The most distinctive residue of this site was the serine of the Asp-Ser-Leu motif, where acyl carrier proteins attach their phosphopantetheine arm. The target was an acyl carrier protein from Streptomyces, and the binder a nanobody. All structures and outcomes here were computed, so better and worse describe predictions rather than measured affinities.

Target: MTVPTVPTREEIVAQLAEILHEVAGVVPAEVTEEKSLVEELDVDSLAMAEVIVVAEERFGIELPEEEMKDMRTVLDIVIRVEKRAAS

Starting nanobody: QVQLVESGGGLVQPGGSLRLSCAASGITSGYPFMGWYRQAPGKQRELVARSYTSSRTKYADSVKGRFTISRDNDKSTVYLQMNSLKPEDTAVYYCNIKEFPPGSFEGTDSWGQGTQVTVSS

The two are predicted to dock like this:
Amino acid sequence: MTVPTVPTREEIVAQLAEILHEVAGVVPAEVTEEKSLVEELDVDSLAMAEVIVVAEERFGIELPEEEMKDMRTVLDIVIRVEKRAAS
Amino acid sequence: QVQLVESGGGLVQPGGSLRLSCAASGITSGYPFMGWYRQAPGKQRELVARSYTSSRTKYADSVKGRFTISRDNDKSTVYLQMNSLKPEDTAVYYCNIKEFPPGSFEGTDSWGQGTQVTVSS
């Protein structure tokens, strides 16, 4: 089965949960859209950079490094992935 | 204050190799992002290679397979190995380091003075 070029939001969240687990040891079941990356999931800047790089690879998109400061919640990443994947 | 000293540039023939070095001092964060950018005359500065973690790097498409970024954390030094150089690689190459305060995803950039790389037959 080929991976769709434009994933659903549910697929994005599921893949982000896997990435967060691999990179930062986050329990996948705790990853939901509203979760704060720093305050609730304990993601620091080094881990976040790795999450972004892995997400770029998995989704075939570019996520500019300067936008990292605007990604407070999981949803903030999801929206950017959706926007760039639909382009 | 972070200070960056680049070295290793020069004039080489097409197909040649160069190794750039950037030694950093004054780093206060535990693991800064490090990278190389380049700027040719009349063009905007572009990313060449970026090191985020010990295992995560990013390269411009134009240099993939020819350039390799590496870092020596003990010496606070980042390197760029440039193989199979082409005339279009001619540019001033700049070292960049980005540091993050605790609990923040907003980093502060420091830049080197640049080192000239010229690829000419």

Numbering is sequential along each chain, with no antibody scheme. At the start, the nanobody's CDR3 lay over that serine, S45, CDR1 met target L46, and CDR2 crossed the helix bearing target A49, E50 and V53. Each design was made from, and compared with, the best so far, called the reference. All mutations were in the nanobody.

## Design 1

Y52L/S55A/R56P/F100M was predicted to bind much more weakly, and no reliable complex emerged. In CDR2, Y52 had covered target A49, V53 and E65, R56 had lain along E50 and V53, and S55 had grazed E50. F100 in CDR3 had rested on target S45 and M68. Losing both rings or constraining the backbone with proline could have been responsible.

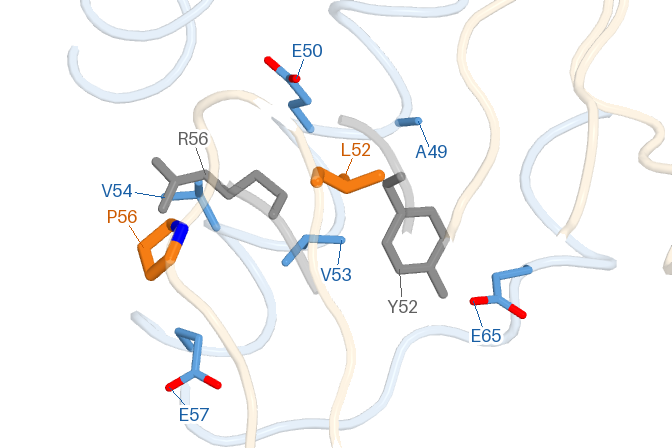
Y52L and R56P near target A49, E50, V53 and E65, with old side chains gray, new ones orange and target residues blue. The close-ups each come from a single predicted structure, whose polar contacts are dashed; the text counts only contacts that most of the models share.

## Design 2

Y31H/S104L was a poorer predicted binder. Histidine in CDR1 still met target L46, and leucine in CDR3, like serine, only brushed target S45. Elsewhere, binder F33 left target M68, binder T53 left E50, and binder K98 lost its salt bridge to E65, suggesting an indirect cost.

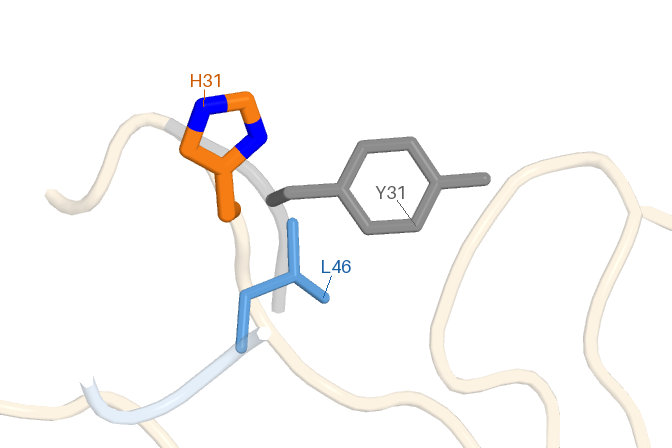
Y31H beside target L46.

## Design 3

R50S alone was predicted to weaken binding greatly, leaving the docking uncertain. This CDR2 arginine had formed a salt bridge with target E65. Serine is short and uncharged, so the likeliest cause was losing that pairing.

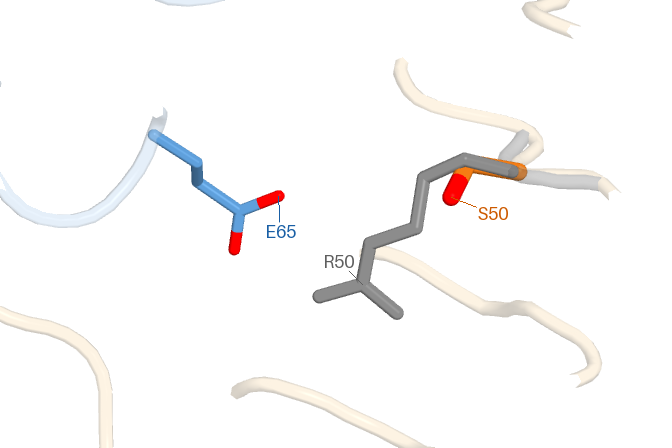
R50S, laid onto the earlier pose, with target E65.

## Design 4

R56L was predicted to bind more tightly and became the reference. Leucine kept arginine's contacts with target E50 and V53. Arginine had made no salt bridge there, so a hydrophobic side chain plausibly suited the valine better. The gain came although binder Y31 and T53 lost contact with target L46 and E50, respectively, and binder D61 approached the like-charged target E62.

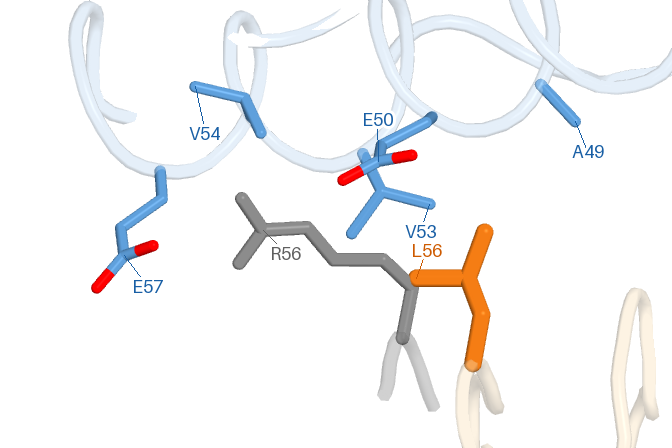
R56L near target E50, V53 and V54.

## Design 5

Y52W/F100L was predicted to be strongly deleterious, with no dependable binding mode. Y52 had lain against target A49 and V53 and hydrogen-bonded to E65, while F100 covered S45 and M68. Tryptophan may have been too bulky, or leucine a poor substitute for the flat ring.

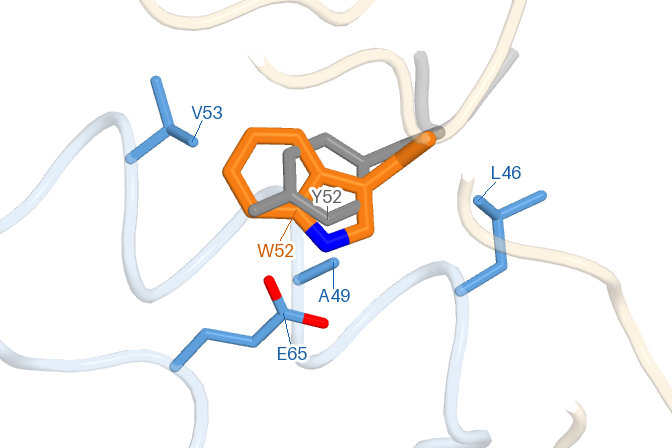
Y52W near target A49, V53 and E65.

## Design 6

With F100W/F105L, predicted binding was much weaker and the nanobody could not be placed confidently. F100 had shared target S45 and M68 with binder F105, which also reached L37, V38, V43, D44 and M48. Enlarging one CDR3 side chain while shrinking the other probably spoiled their fit.

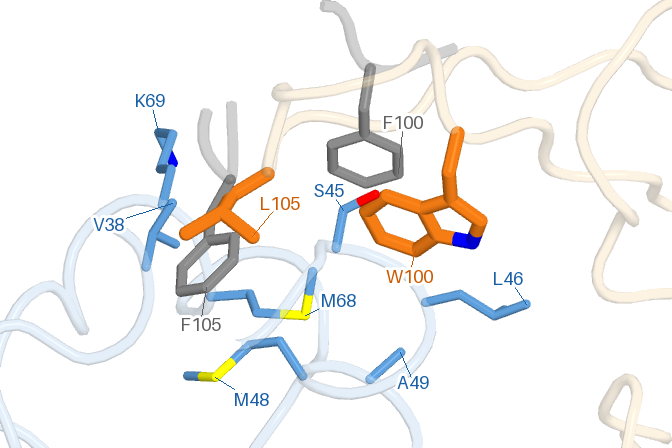
F105L and F100W around target V38, S45, M48 and M68.

## Design 7

P32S/F33L/P101A/G103S was predicted to strengthen binding and was carried forward. In CDR1, L33 exchanged phenylalanine's contacts with target A49, E65 and M68 for L46, which S32 now brushed. In CDR3, A101 made a backbone hydrogen bond to target S45 that proline had lacked, while position 103 still only skimmed V38.

Binder Y31 settled against target D44 and L46, and framework Y37 hydrogen-bonded to target E65, although binder K98 lost its salt bridge there. Removing the prolines may have let the loops adjust, but no single mutation could be credited.

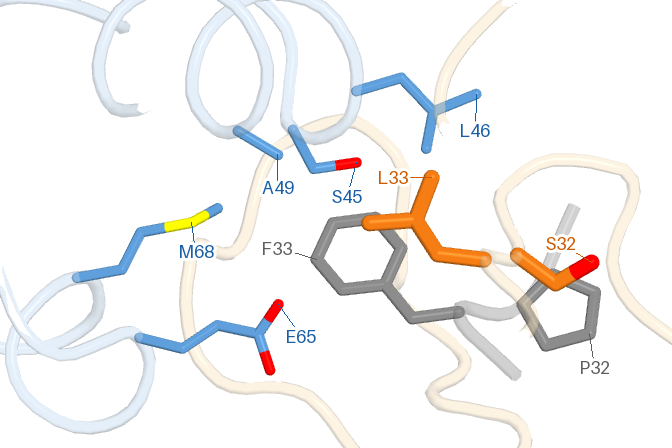
F33L and P32S near target L46, A49, E65 and M68.

## Design 8

T53D was predicted to be neutral, and the reference stood. Threonine in CDR2 had hardly touched target E50, whereas aspartate made a backbone hydrogen bond to it. Repulsion between the acids may have offset that bond.

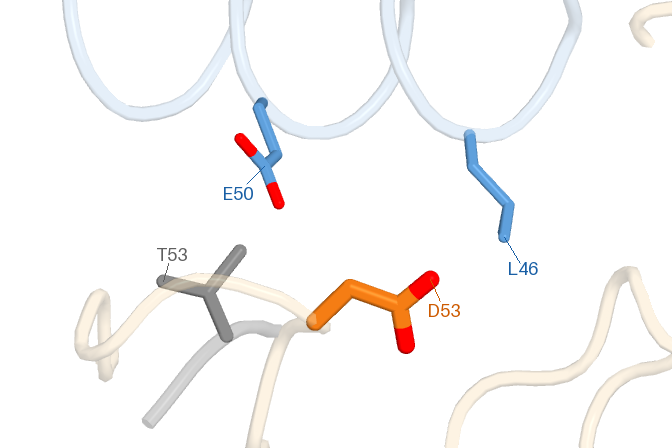
T53D near target L46 and E50.

## Design 9

L33F/L56H/K98R/P102D was a far poorer predicted binder, without a credible complex. It disturbed binder L33 against target L46, L56 against E50 and V53, K98 against E65, and P102, whose backbone bonded to that of S45. Adding aspartate near an acidic surface was one suspect among several.

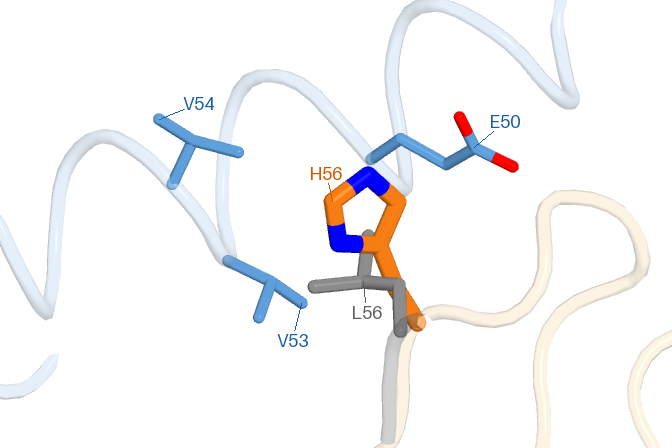
L56H, laid onto the earlier pose, with target E50, V53 and V54.

## Design 10

F100R/A101I/S103K/F105K was predicted to bind much more weakly, and the pose shifted. R100 and K105 formed salt bridges with target D44 and D42, respectively, but gave up the rings' contacts with M68 and, at 105, with L37 and M48. I101 and K103 made no lasting contact. Charge pairing apparently could not replace hydrophobic burial.

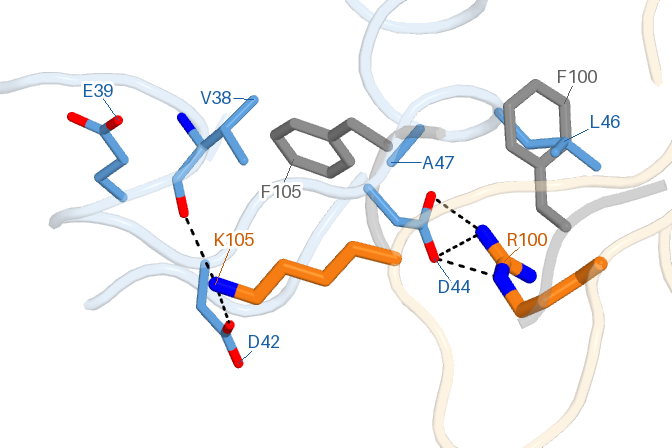
F105K and F100R near target V38, D42, D44 and L46, with the old binder laid onto the new pose.

## Design 11

F105T alone was predicted to be highly deleterious. Threonine touched target M68 and hydrogen-bonded to the backbone at M68 and K69, but no longer reached L37, V38, S45 or M48. This suggested that the pocket needed a large side chain to fill it.

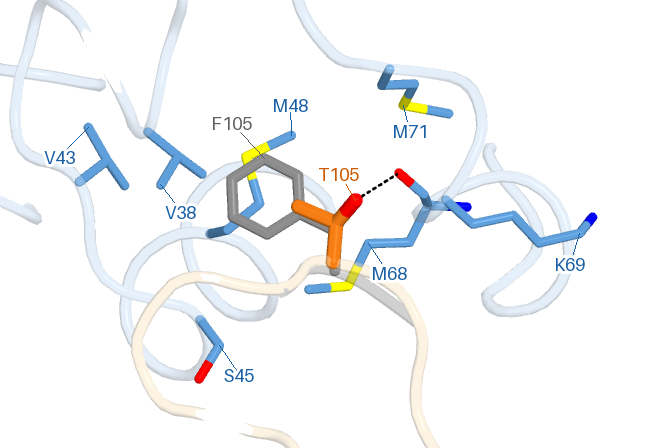
F105T among target V38, S45, M48, M68 and K69.

## Design 12

L33F/K98R/P102R/S103G was predicted to weaken binding sharply. F33 added contacts with target A49 and E65, R98 gained a salt bridge to E65, and G103 stayed marginal. However, R102 lost proline's backbone bond to target S45, binder Y31 left D44, and binder Y37 lost its bond to E65. These losses may have outweighed the gains.

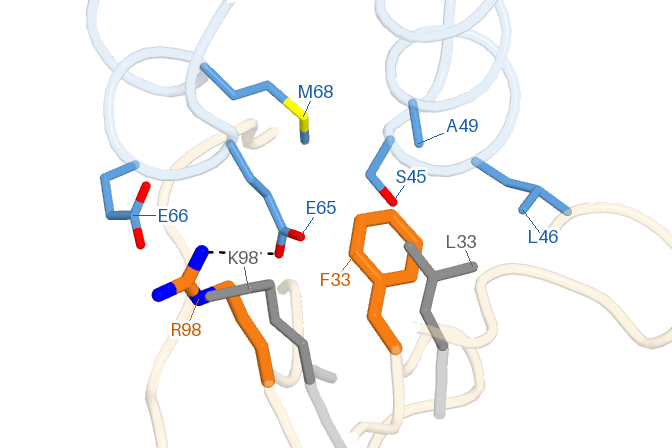
L33F and K98R near target L46, A49 and E65.

## Design 13

Y31F/S32P/S104T/E106D was a much poorer predicted binder. F31 kept target L46 but lost D44, and P32 drew away from L46. T104 and D106 retained their predecessors' contacts with target S45 and K69. Binder Y37 and K98 lost target E65, and A101 its bond to S45, perhaps because the loops had shifted.

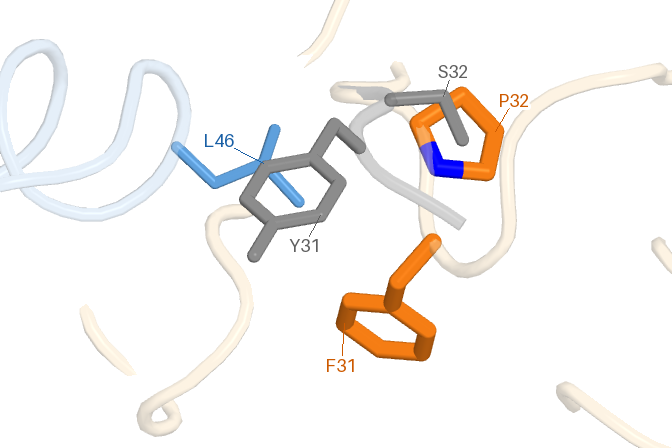
Y31F and S32P near target L46, with the old binder laid onto the new pose.

## Design 14

Y52V/F105Y was predicted to be beneficial and became the reference. Y105 kept the ring's contacts with target L37, V38, S45, M48 and M68 and added a hydrogen bond to the backbone of V43. V52 held target A49 and E50 but gave up V53 and the bond to E65, while binder T53 closed onto E50. The tyrosine hydroxyl offered an attractive explanation, though neither mutation was tested alone.

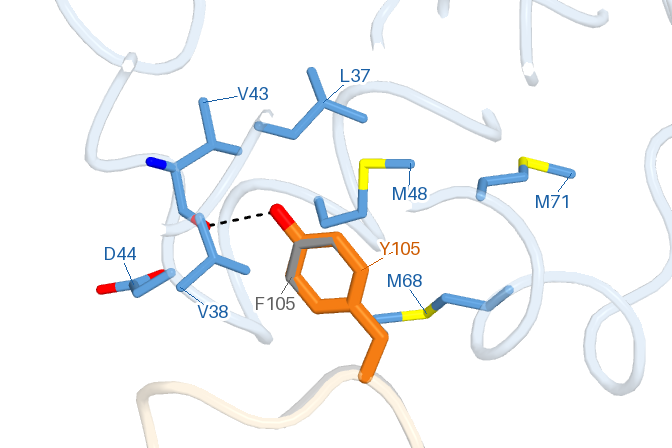
F105Y among target L37, V38, V43, M48 and M68.

## Design 15

S32P/L33F/V52Y/L56R, which restored starting residues, was predicted to bind far more weakly. P32 lost its light touch on target L46, F33 added A49, Y52 exchanged E50 for V53, and R56 kept only E50. Binder Y31 lost both target D44 and L46, suggesting that CDR1 had been displaced.

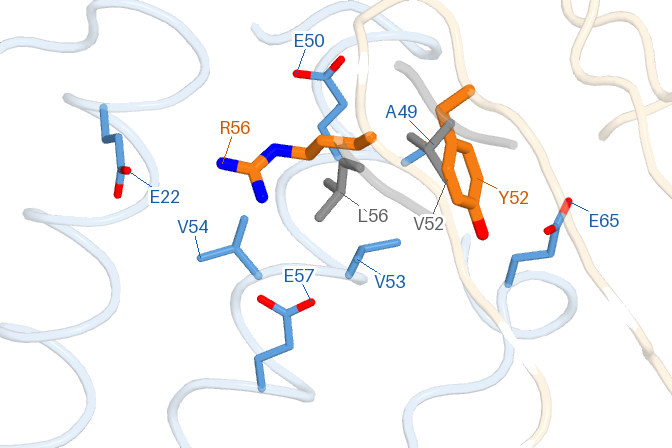
L56R and V52Y near target A49, E50 and V53.

## Design 16

S103V was predicted to weaken binding considerably. Valine sat more closely against target V38 than serine had, but binder L33 left target L46 and binder Y37 lost its bond to E65. The branched side chain may have altered how the nanobody sat, at a cost beyond the local gain.

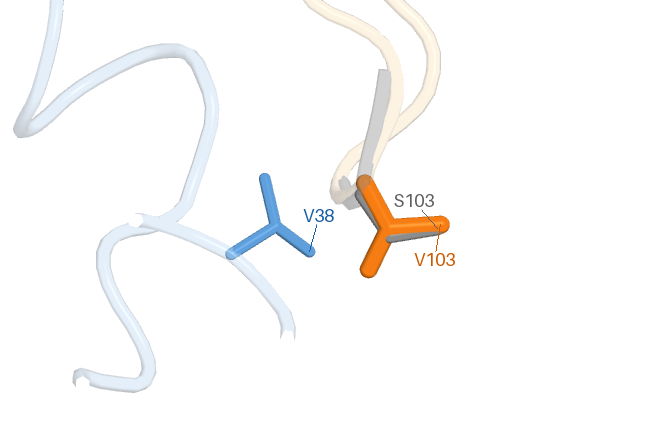
S103V beside target V38.

## Design 17

Predicted binding was much weaker for L56M/P102Y. Methionine kept target E50 and V53, and tyrosine kept the backbone bond to S45, so local contacts did not explain the drop. Despite gains elsewhere, binder Y31, L33 and Y37 lost target D44, L46 and E65, respectively.

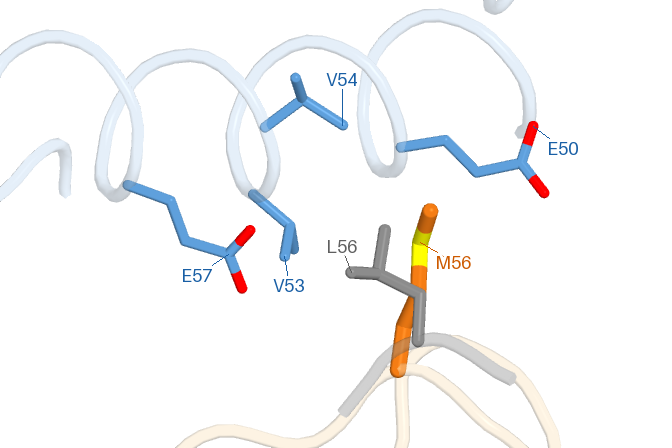
L56M near target E50, V53 and V54.

## Design 18

F100D/S103M was predicted to be severely deleterious, and no trustworthy pose remained. F100 had covered target S45 and M68, whereas S103 had only grazed V38. Putting a negative charge in place of the ring, on an acidic target, seemed the likelier problem, though methionine may have contributed.

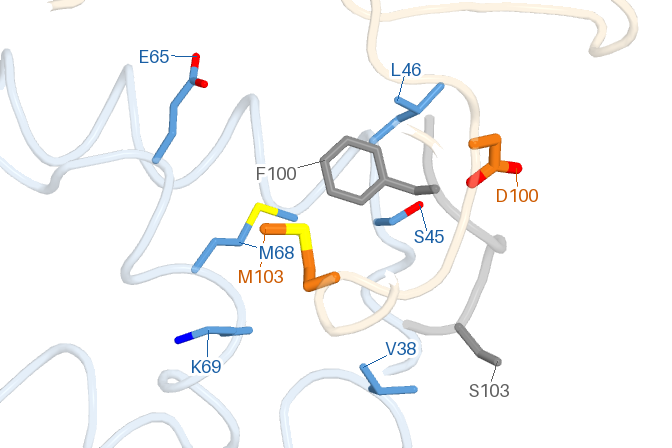
S103M and F100D, laid onto the earlier pose, near target V38, S45 and M68.

## Design 19

G30V/S32M/L56F/A101Q was a poorer predicted binder. F56 extended leucine's contacts to target V54, M32 still brushed L46, and Q101 kept the backbone bond to S45. V30 lost glycine's faint contact with target L46, binder L33 moved from L46 to A49 and E65, and binder K58 left V53. Loosening around L46 may have been the cost.

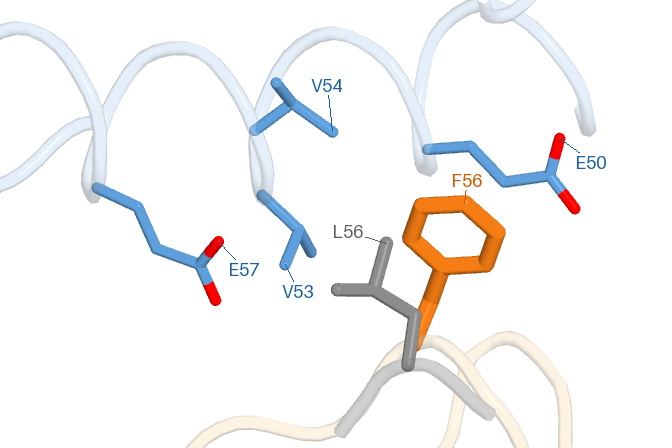
L56F near target E50, V53 and V54.

## The overall best

Design 14 was the best, and a far better predicted binder than the start. It carried P32S/F33L/Y52V/R56L/P101A/G103S/F105Y.

Its sequence: QVQLVESGGGLVQPGGSLRLSCAASGITSGYSLMGWYRQAPGKQRELVARSVTSSLTKYADSVKGRFTISRDNDKSTVYLQMNSLKPEDTAVYYCNIKEFAPSSYEGTDSWGQGTQVTVSS

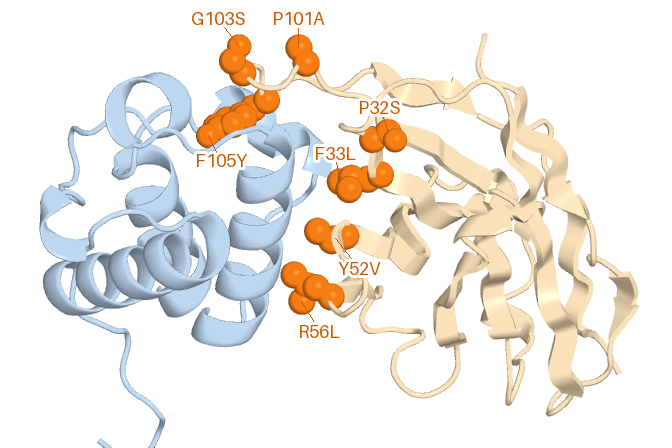
The final complex, with the target pale blue, the binder pale orange and side chains differing from the start as orange spheres.

The predictions favored an aromatic CDR3 core: phenylalanine at 100 against target S45 and M68, and tyrosine at 105 in the pocket of L37, V38 and M48, bonded to the V43 backbone. Binder A101 and P102 supported it through backbone bonds to target S45. Target L46 was best met by binder Y31 and L33, with the tyrosine also bonding to D44, and the helix at A49 to V53 by aliphatic side chains at binder 52 and 56.

Charge was favored at particular sites, binder R50 with target E65 and binder K58 with E56, while binder Y37 added a hydrogen bond to E65. The predictions argued against removing R50, putting small or charged residues in the aromatic core, enlarging S103, or gaining a local contact at the expense of those with target D44, L46 and E65.